Interviewer: What surface does this binder cover?

Designer: A patch of helices, strands and loops on the nucleoside triphosphatase YtkD from Peribacillus deserti. The heavy chain lies over a highly charged helix, and the light chain meets a neighbouring loop and strand. All structures and binding effects here are computed, not measured.

Interviewer: The target sequence is: MIIYKKHLYKGQGIQMEQFIDKNGCIVSFSENNQEFLARSGHVLVICIYEGKWVLTQHKIRGWEFPGGKVEEQESVRDAAEREVYEETGGVSGTLFYLGSYHVDCGGSSFYKSVFFTVLKSLETRGNYYETDGPLLVARLPENLTGDDRFSFIMKDRVIPVCMRLIDQRGLCK

The starting antibody Fv, numbered sequentially along each chain, is: VH: QVQLVQSGAEVKKPGSSVKVSCKASGYTLTSNNTNWVRQAPGQGLEWMGEISARIDRAYYNEKFKAKATITADKSTSTAYMELSSLRSEDTAVYYCARLGDDFNNGFDYWGQGTTVTVSS VL: DIQMTQSPSSLSASVGDRVTITCRASQDISSYLNWYQQKPGKAPKLLIYYASSLQSGVPSRFSGSGSGTDFTFTISSLQPEDIATYFCQQSFSDDPTFGGGTKVEIK

A model of the two together, with the target as the first chain:
Amino acid sequence: MIIYKKHLYKGQGIQMEQFIDKNGCIVSFSENNQEFLARSGHVLVICIYEGKWVLTQHKIRGWEFPGGKVEEQESVRDAAEREVYEETGGVSGTLFYLGSYHVDCGGSSFYKSVFFTVLKSLETRGNYYETDGPLLVARLPENLTGDDRFSFIMKDRVIPVCMRLIDQRGLCK
Amino acid sequence: QVQLVQSGAEVKKPGSSVKVSCKASGYTLTSNNTNWVRQAPGQGLEWMGEISARIDRAYYNEKFKAKATITADKSTSTAYMELSSLRSEDTAVYYCARLGDDFNNGFDYWGQGTTVTVSS
Amino acid sequence: DIQMTQSPSSLSASVGDRVTITCRASQDISSYLNWYQQKPGKAPKLLIYYASSLQSGVPSRFSGSGSGTDFTFTISSLQPEDIATYFCQQSFSDDPTFGGGTKVEIK
């Protein structure tokens, strides 16, 4: 994977960080971007419950943070809340918007927004839809890219950038 | 246009209950969480709880957990708050409010308020 | 609970004056701070969210700034229709809390 970086300045927000994902698409990540957020048709939600990361076990893609498509007449944040509940049984606390990214695959593109939440509770559900339910992990492996259990969604710079934002902003209470 | 319309003022006796309605128009209750806020006479604002109609889960301020029951009816786009075992200190204006979209963690639209007066 | 301390509790100013209200959180809330205007007998109206973002339809004379624990709300040129009580509210925690309010009056 080739990683491109436009600008990162101390004391200022990231204007845009660009890189190439595993599928050869150009990804442009921007923190706190209302324009990208308004255009987002997908969400990704970084979740913690009782000090552990909450992943979902996608039946096809593998282990990943919960997420999915924004439905009609649904805000991006409400989609985040819904996807977490549906895929993990997690009841979200405050949903913190981290940033949004644009994925440009040449002939098609889409926008995706990333939220962080500390779950209030984790309920057992009878159906987790496209997943086999929640997976709680104390740590993500140092080499996510090389770990075949994890979905390709976990394997680009979006996750490391978002983890840094969560830490810098003090969002893990 | 987004609008929240609440049921009318209520005068109640101690020990009774009241159910305040909040009808949403211009959007659906499943697109944004509904919050309840009270304002006692001459006092500030207190958040009481919220409901996510999309996942059918309510969350309460601990102070009001035994007093209030928050529900939603998706088919009529109406949220409700029932207050039980009313006492004189429950006299207040009760507002419903919509949690904003996306970035906006504020309450971007409010109902007109429902005055509940508890007196013998 | 996160306590929000708002000051002053009241103020009087002339039309055209710059008005400044402060709000302090008992812990770091990042920029998750909102400002509301409430006129007598009316519901609150959201003016500012996320510390400094102006809600749609709100006049540009209203502004907000700050992050962490200290926040400021400013009316750059007070108008007669700005007579109201102003509240801050943190939206960082699962249990939002409001400041005590600031009553703004015209001299």

What does heavy-chain R57Y do, in CDR-H2?

Designer: Predicted binding is greatly reduced. Arg57 hydrogen-bonds to target Tyr85 and forms a salt bridge with Glu123. With tyrosine, the complex cannot be placed reliably, so there are no new contacts to interpret. A broad, rigid ring may fit poorly here. Arginine stays.

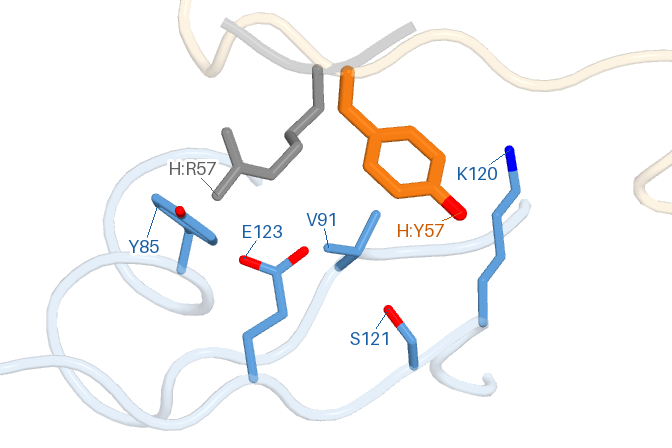
Heavy-chain R57Y near target Tyr85 and Glu123, with the old side chain gray, the new one orange and target residues blue. Here and below, any dashes link polar atoms that lie close in one sampled model; the text goes by what most predictions agree on, which may be fewer bonds.

Interviewer: And light-chain F92K, in CDR-L3?

Designer: This mutation is expected to enhance affinity. Phe92 rests against target Phe96 and Lys173, with a backbone hydrogen bond to Thr94. Lysine instead bonds to the backbone of Gly170 and lies against Leu171. Light-chain Ser30 and Tyr32 also engage target Arg169, although heavy-chain Asn33 loses its bond to Glu81. A flexible chain with a polar tip probably suits this exposed backbone. F92K enters the working design.

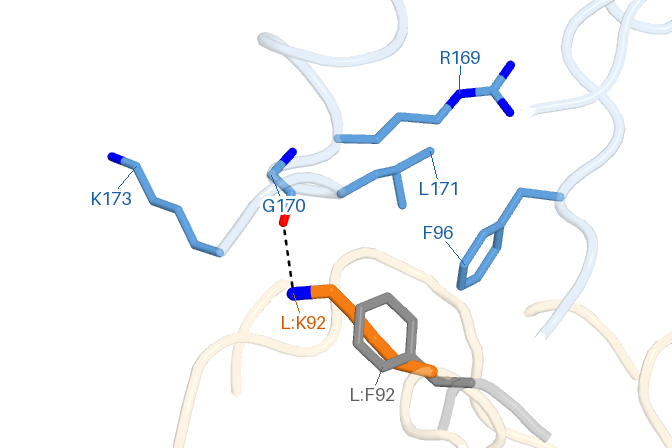
Light-chain F92K with target Phe96, Gly170, Leu171 and Lys173.

Interviewer: How does heavy-chain N104D fare, in CDR-H3?

Designer: Predicted binding is essentially unchanged. Both residues bond to target Arg77 through their own backbone, which may explain why the added negative charge earns nothing. Asparagine remains.

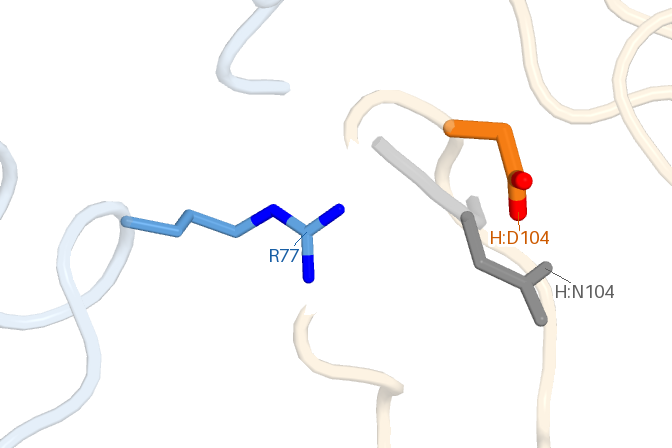
Heavy-chain N104D beside target Arg77.

Interviewer: What about light-chain S30K, in CDR-L1?

Designer: It ranks far worse than the working design. Ser30 touches target Arg169, and the lysine variant has no dependable modelled placement. A long, positive side chain could crowd or repel that arginine, though this is only an inference. Serine stays.

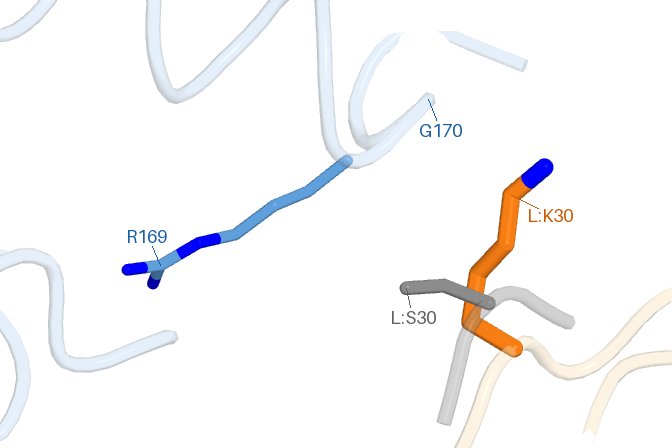
Light-chain S30K near target Arg169 and Gly170.

Interviewer: What happens with heavy-chain Y59N, in CDR-H2?

Designer: The modelled interaction gets weaker. Tyr59 lies against target Val91 and Lys120, whereas asparagine reaches only Lys120. Heavy-chain Arg57 also loses its bond to Tyr85. The ring seems to supply useful surface and may support its neighbour, so it is retained.

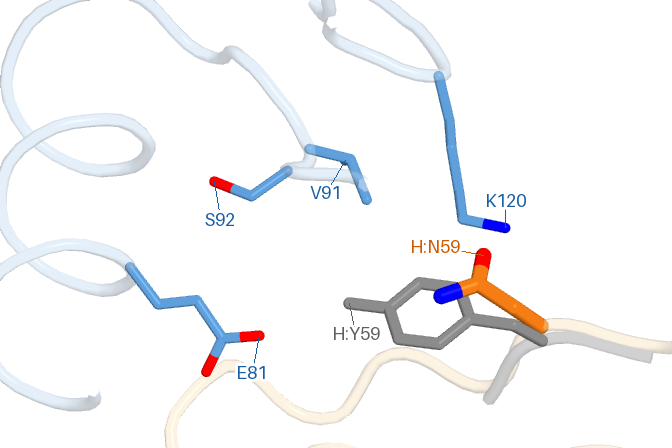
Heavy-chain Y59N with target Val91 and Lys120.

Interviewer: And heavy-chain R57K?

Designer: It ranks about level with the working design. Lysine preserves the salt bridge to target Glu123 and rests against Tyr85 instead of hydrogen-bonding to it. That bond appears dispensable, but the mutation offers no advantage and is not adopted.

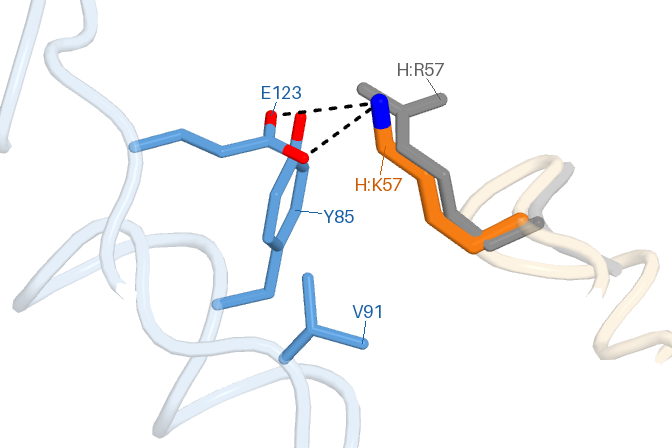
Heavy-chain R57K with target Tyr85 and Glu123.

Interviewer: What is the effect of heavy-chain R54N, in the same loop?

Designer: The predicted effect is positive. Arg54 forms salt bridges with target Glu71 and Glu74, but also presses against the like-charged Arg82. Asparagine gives these up and hydrogen-bonds to Glu81 and the backbone of Asp78, while heavy-chain Glu50 gains a salt bridge to target Lys120. Relief of repulsion may outweigh the lost charge pairs. The working design now carries R54N and F92K.

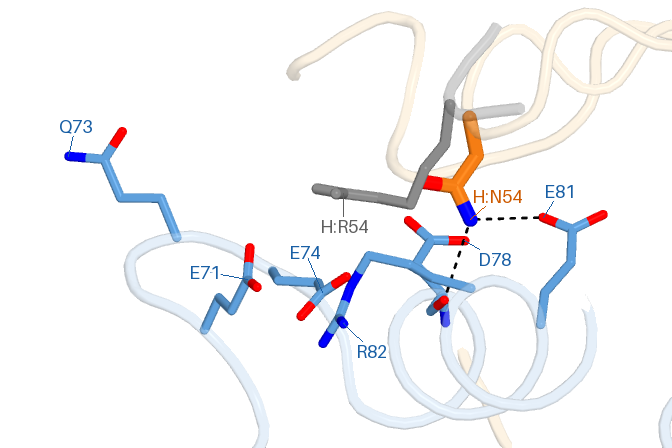
Heavy-chain R54N among target Glu71, Glu74, Asp78, Glu81 and Arg82.

Interviewer: How about heavy-chain L29R, in CDR-H1?

Designer: Predicted binding is improved, and L29R joins the working design. Leu29 has no consistent target contact, and arginine only grazes Ala38 and Ser75, so direct contacts hardly explain the gain. Elsewhere, heavy-chain Ser31, Asn33 and Asp101 gain hydrogen bonds to target Asp78, Glu81 and Arg77 respectively, while heavy-chain Asn54 and Gly100 lose theirs. The loops may be settling differently on the helix.

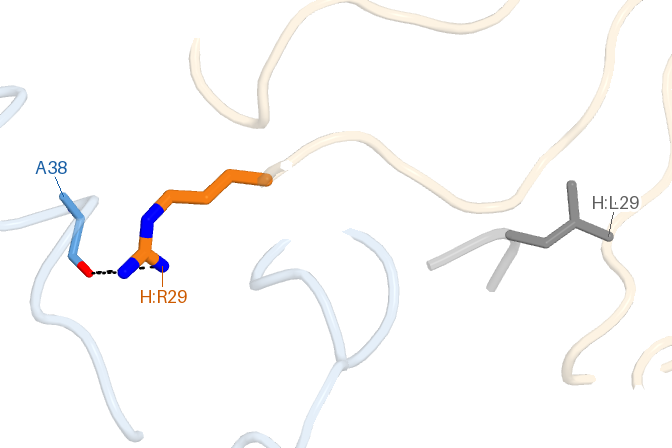
Heavy-chain L29R near target Ala38, with the old binder laid onto the new pose.

Interviewer: What does light-chain S91K bring, in CDR-L3?

Designer: The predicted effect is neutral. Ser91 merely brushes target Thr94 and Phe96, while lysine hydrogen-bonds to Thr94. The cost of immobilising a flexible side chain may offset that bond. Serine remains.

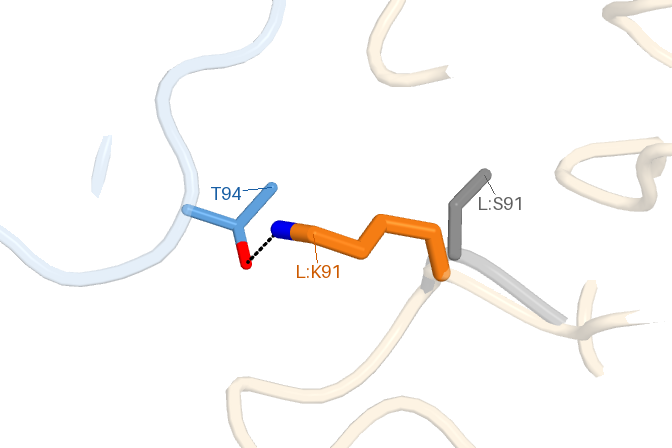
Light-chain S91K beside target Thr94.

Interviewer: And heavy-chain R57L?

Designer: The modelled interaction is about as strong as before, so arginine stays. Leucine exchanges the bonds to target Tyr85 and Glu123 for nonpolar contact with Tyr85 and Val91. Since arginine, lysine and leucine all serve, the trouble with tyrosine is more likely its shape than its lack of charge.

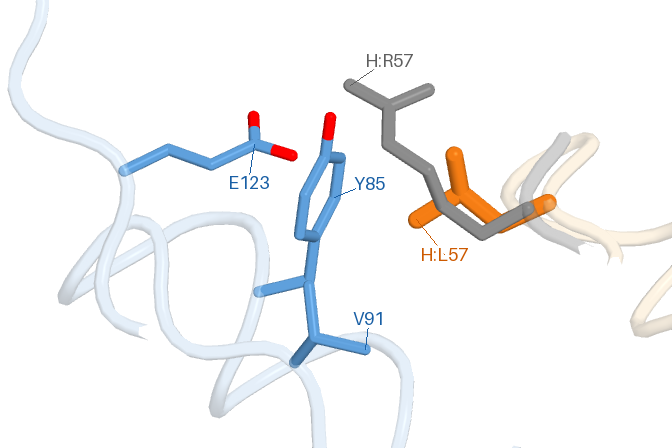
Heavy-chain R57L with target Tyr85, Val91 and Glu123.

Interviewer: What follows from heavy-chain R29Y?

Designer: It is expected to reduce affinity. Tyrosine loses even arginine's faint touch on the target. Heavy-chain Asn54 regains its bonds, but heavy-chain Asn32 and Asn33 lose theirs to target Asp78 and Glu81, and heavy-chain Asp102 loses its close fit against Val76. Again, this position seems to act indirectly. Arg29 is kept.

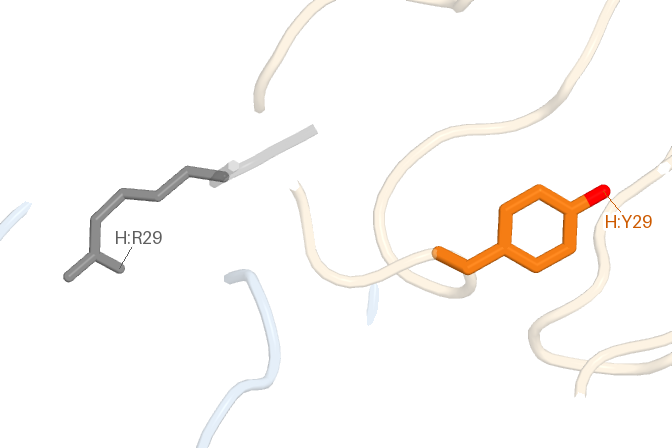
Heavy-chain R29Y, with the old binder laid onto the new pose and no target residue close enough to draw.

Interviewer: How does light-chain S30D compare?

Designer: Predicted binding is much the same. Ser30 now hydrogen-bonds to the backbone of target Arg169. Aspartate leans on that residue without forming a salt bridge, and light-chain Tyr32 gains a bond to it. A short acidic residue is tolerated where lysine is not, consistent with either size or charge mattering. Serine stays.

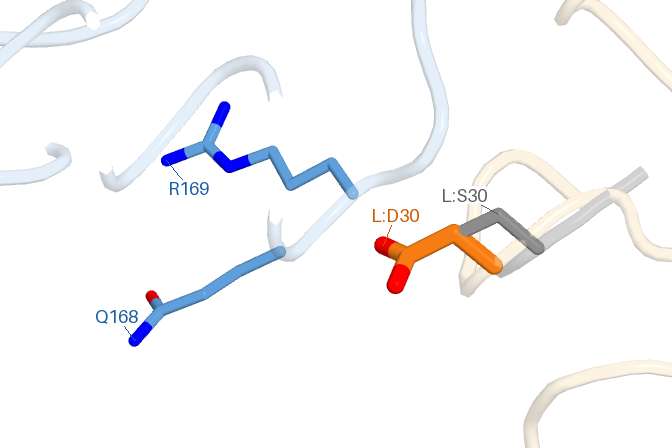
Light-chain S30D near target Gln168 and Arg169.

Interviewer: What about heavy-chain D102S, in CDR-H3?

Designer: It ranks neither better nor worse. Asp102 nestles against target Leu37, Val76 and Arg77, hydrogen-bonding to the latter pair. Serine touches just Leu37 and Tyr97, while heavy-chain Phe103 picks up target Asn32. The contacts do not readily explain why losing those bonds costs so little. Aspartate is retained.

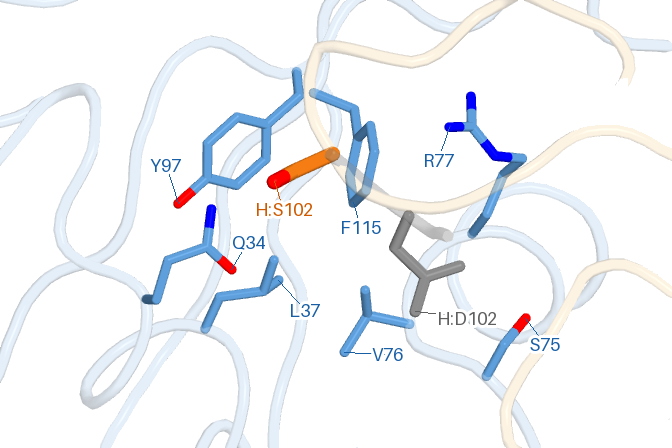
Heavy-chain D102S with target Leu37, Val76, Arg77 and Tyr97.

Interviewer: And light-chain D94N, in CDR-L3?

Designer: Expected affinity holds steady. Both residues sit against target Gly93 and Lys120 and bond to the backbone of Thr94. Asparagine trades a bond to the Thr94 side chain for one to the Val118 backbone. Short, polar character seems more important than charge, and Asp94 stays.

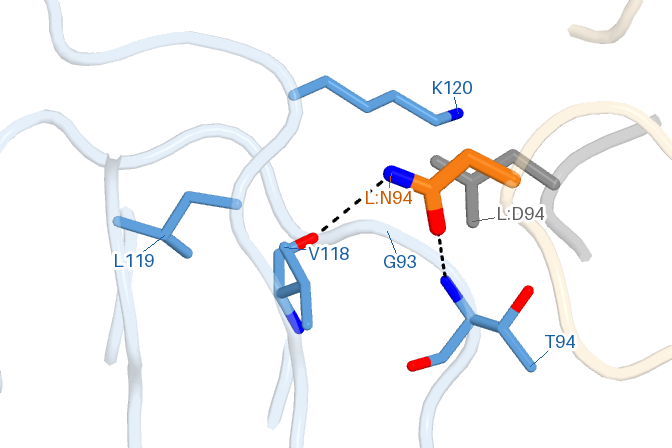
Light-chain D94N with target Gly93, Thr94, Val118 and Lys120.

Interviewer: Which design comes out best overall?

Designer: The one combining light-chain F92K with heavy-chain R54N and L29R. It ranks far better than the start, and its interface is predicted with confidence.

Its sequence is: VH: QVQLVQSGAEVKKPGSSVKVSCKASGYTRTSNNTNWVRQAPGQGLEWMGEISANIDRAYYNEKFKAKATITADKSTSTAYMELSSLRSEDTAVYYCARLGDDFNNGFDYWGQGTTVTVSS VL: DIQMTQSPSSLSASVGDRVTITCRASQDISSYLNWYQQKPGKAPKLLIYYASSLQSGVPSRFSGSGSGTDFTFTISSLQPEDIATYFCQQSKSDDPTFGGGTKVEIK

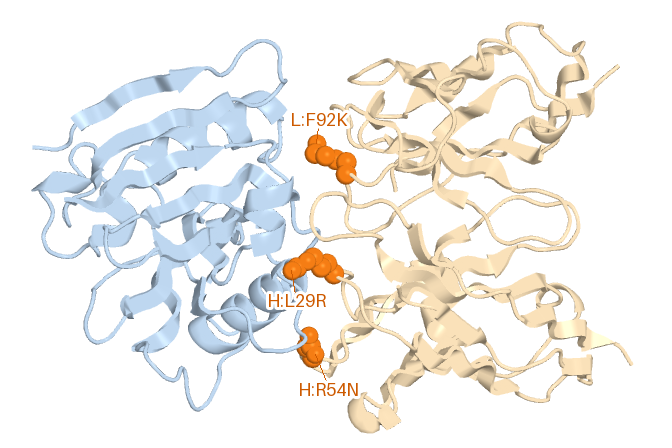
The final complex, with the target pale blue, the binder pale orange and side chains that differ from the start as orange spheres.

Interviewer: So what does this target want from a binder?

Designer: The predictions favor polar partners along its charged helix. Heavy-chain Ser31, Asn32, Asn33, Ser52 and Asn54 bond to target Asp78 or Glu81, while CDR-H3 holds Arg77, largely through backbone bonds. Position 54 prefers neutral asparagine to an arginine beside target Arg82. Heavy-chain 59 favors tyrosine near target Lys120, 57 accepts arginine, lysine or leucine, and 29 does best with arginine, apparently indirectly.

On the light chain, they favor lysine at 92, reaching target Gly170 and Leu171, and short polar residues at 30 and 94, facing Arg169 and Thr94. They argue against tyrosine at heavy-chain 57 or 29, asparagine at heavy-chain 59, and lysine at light-chain 30.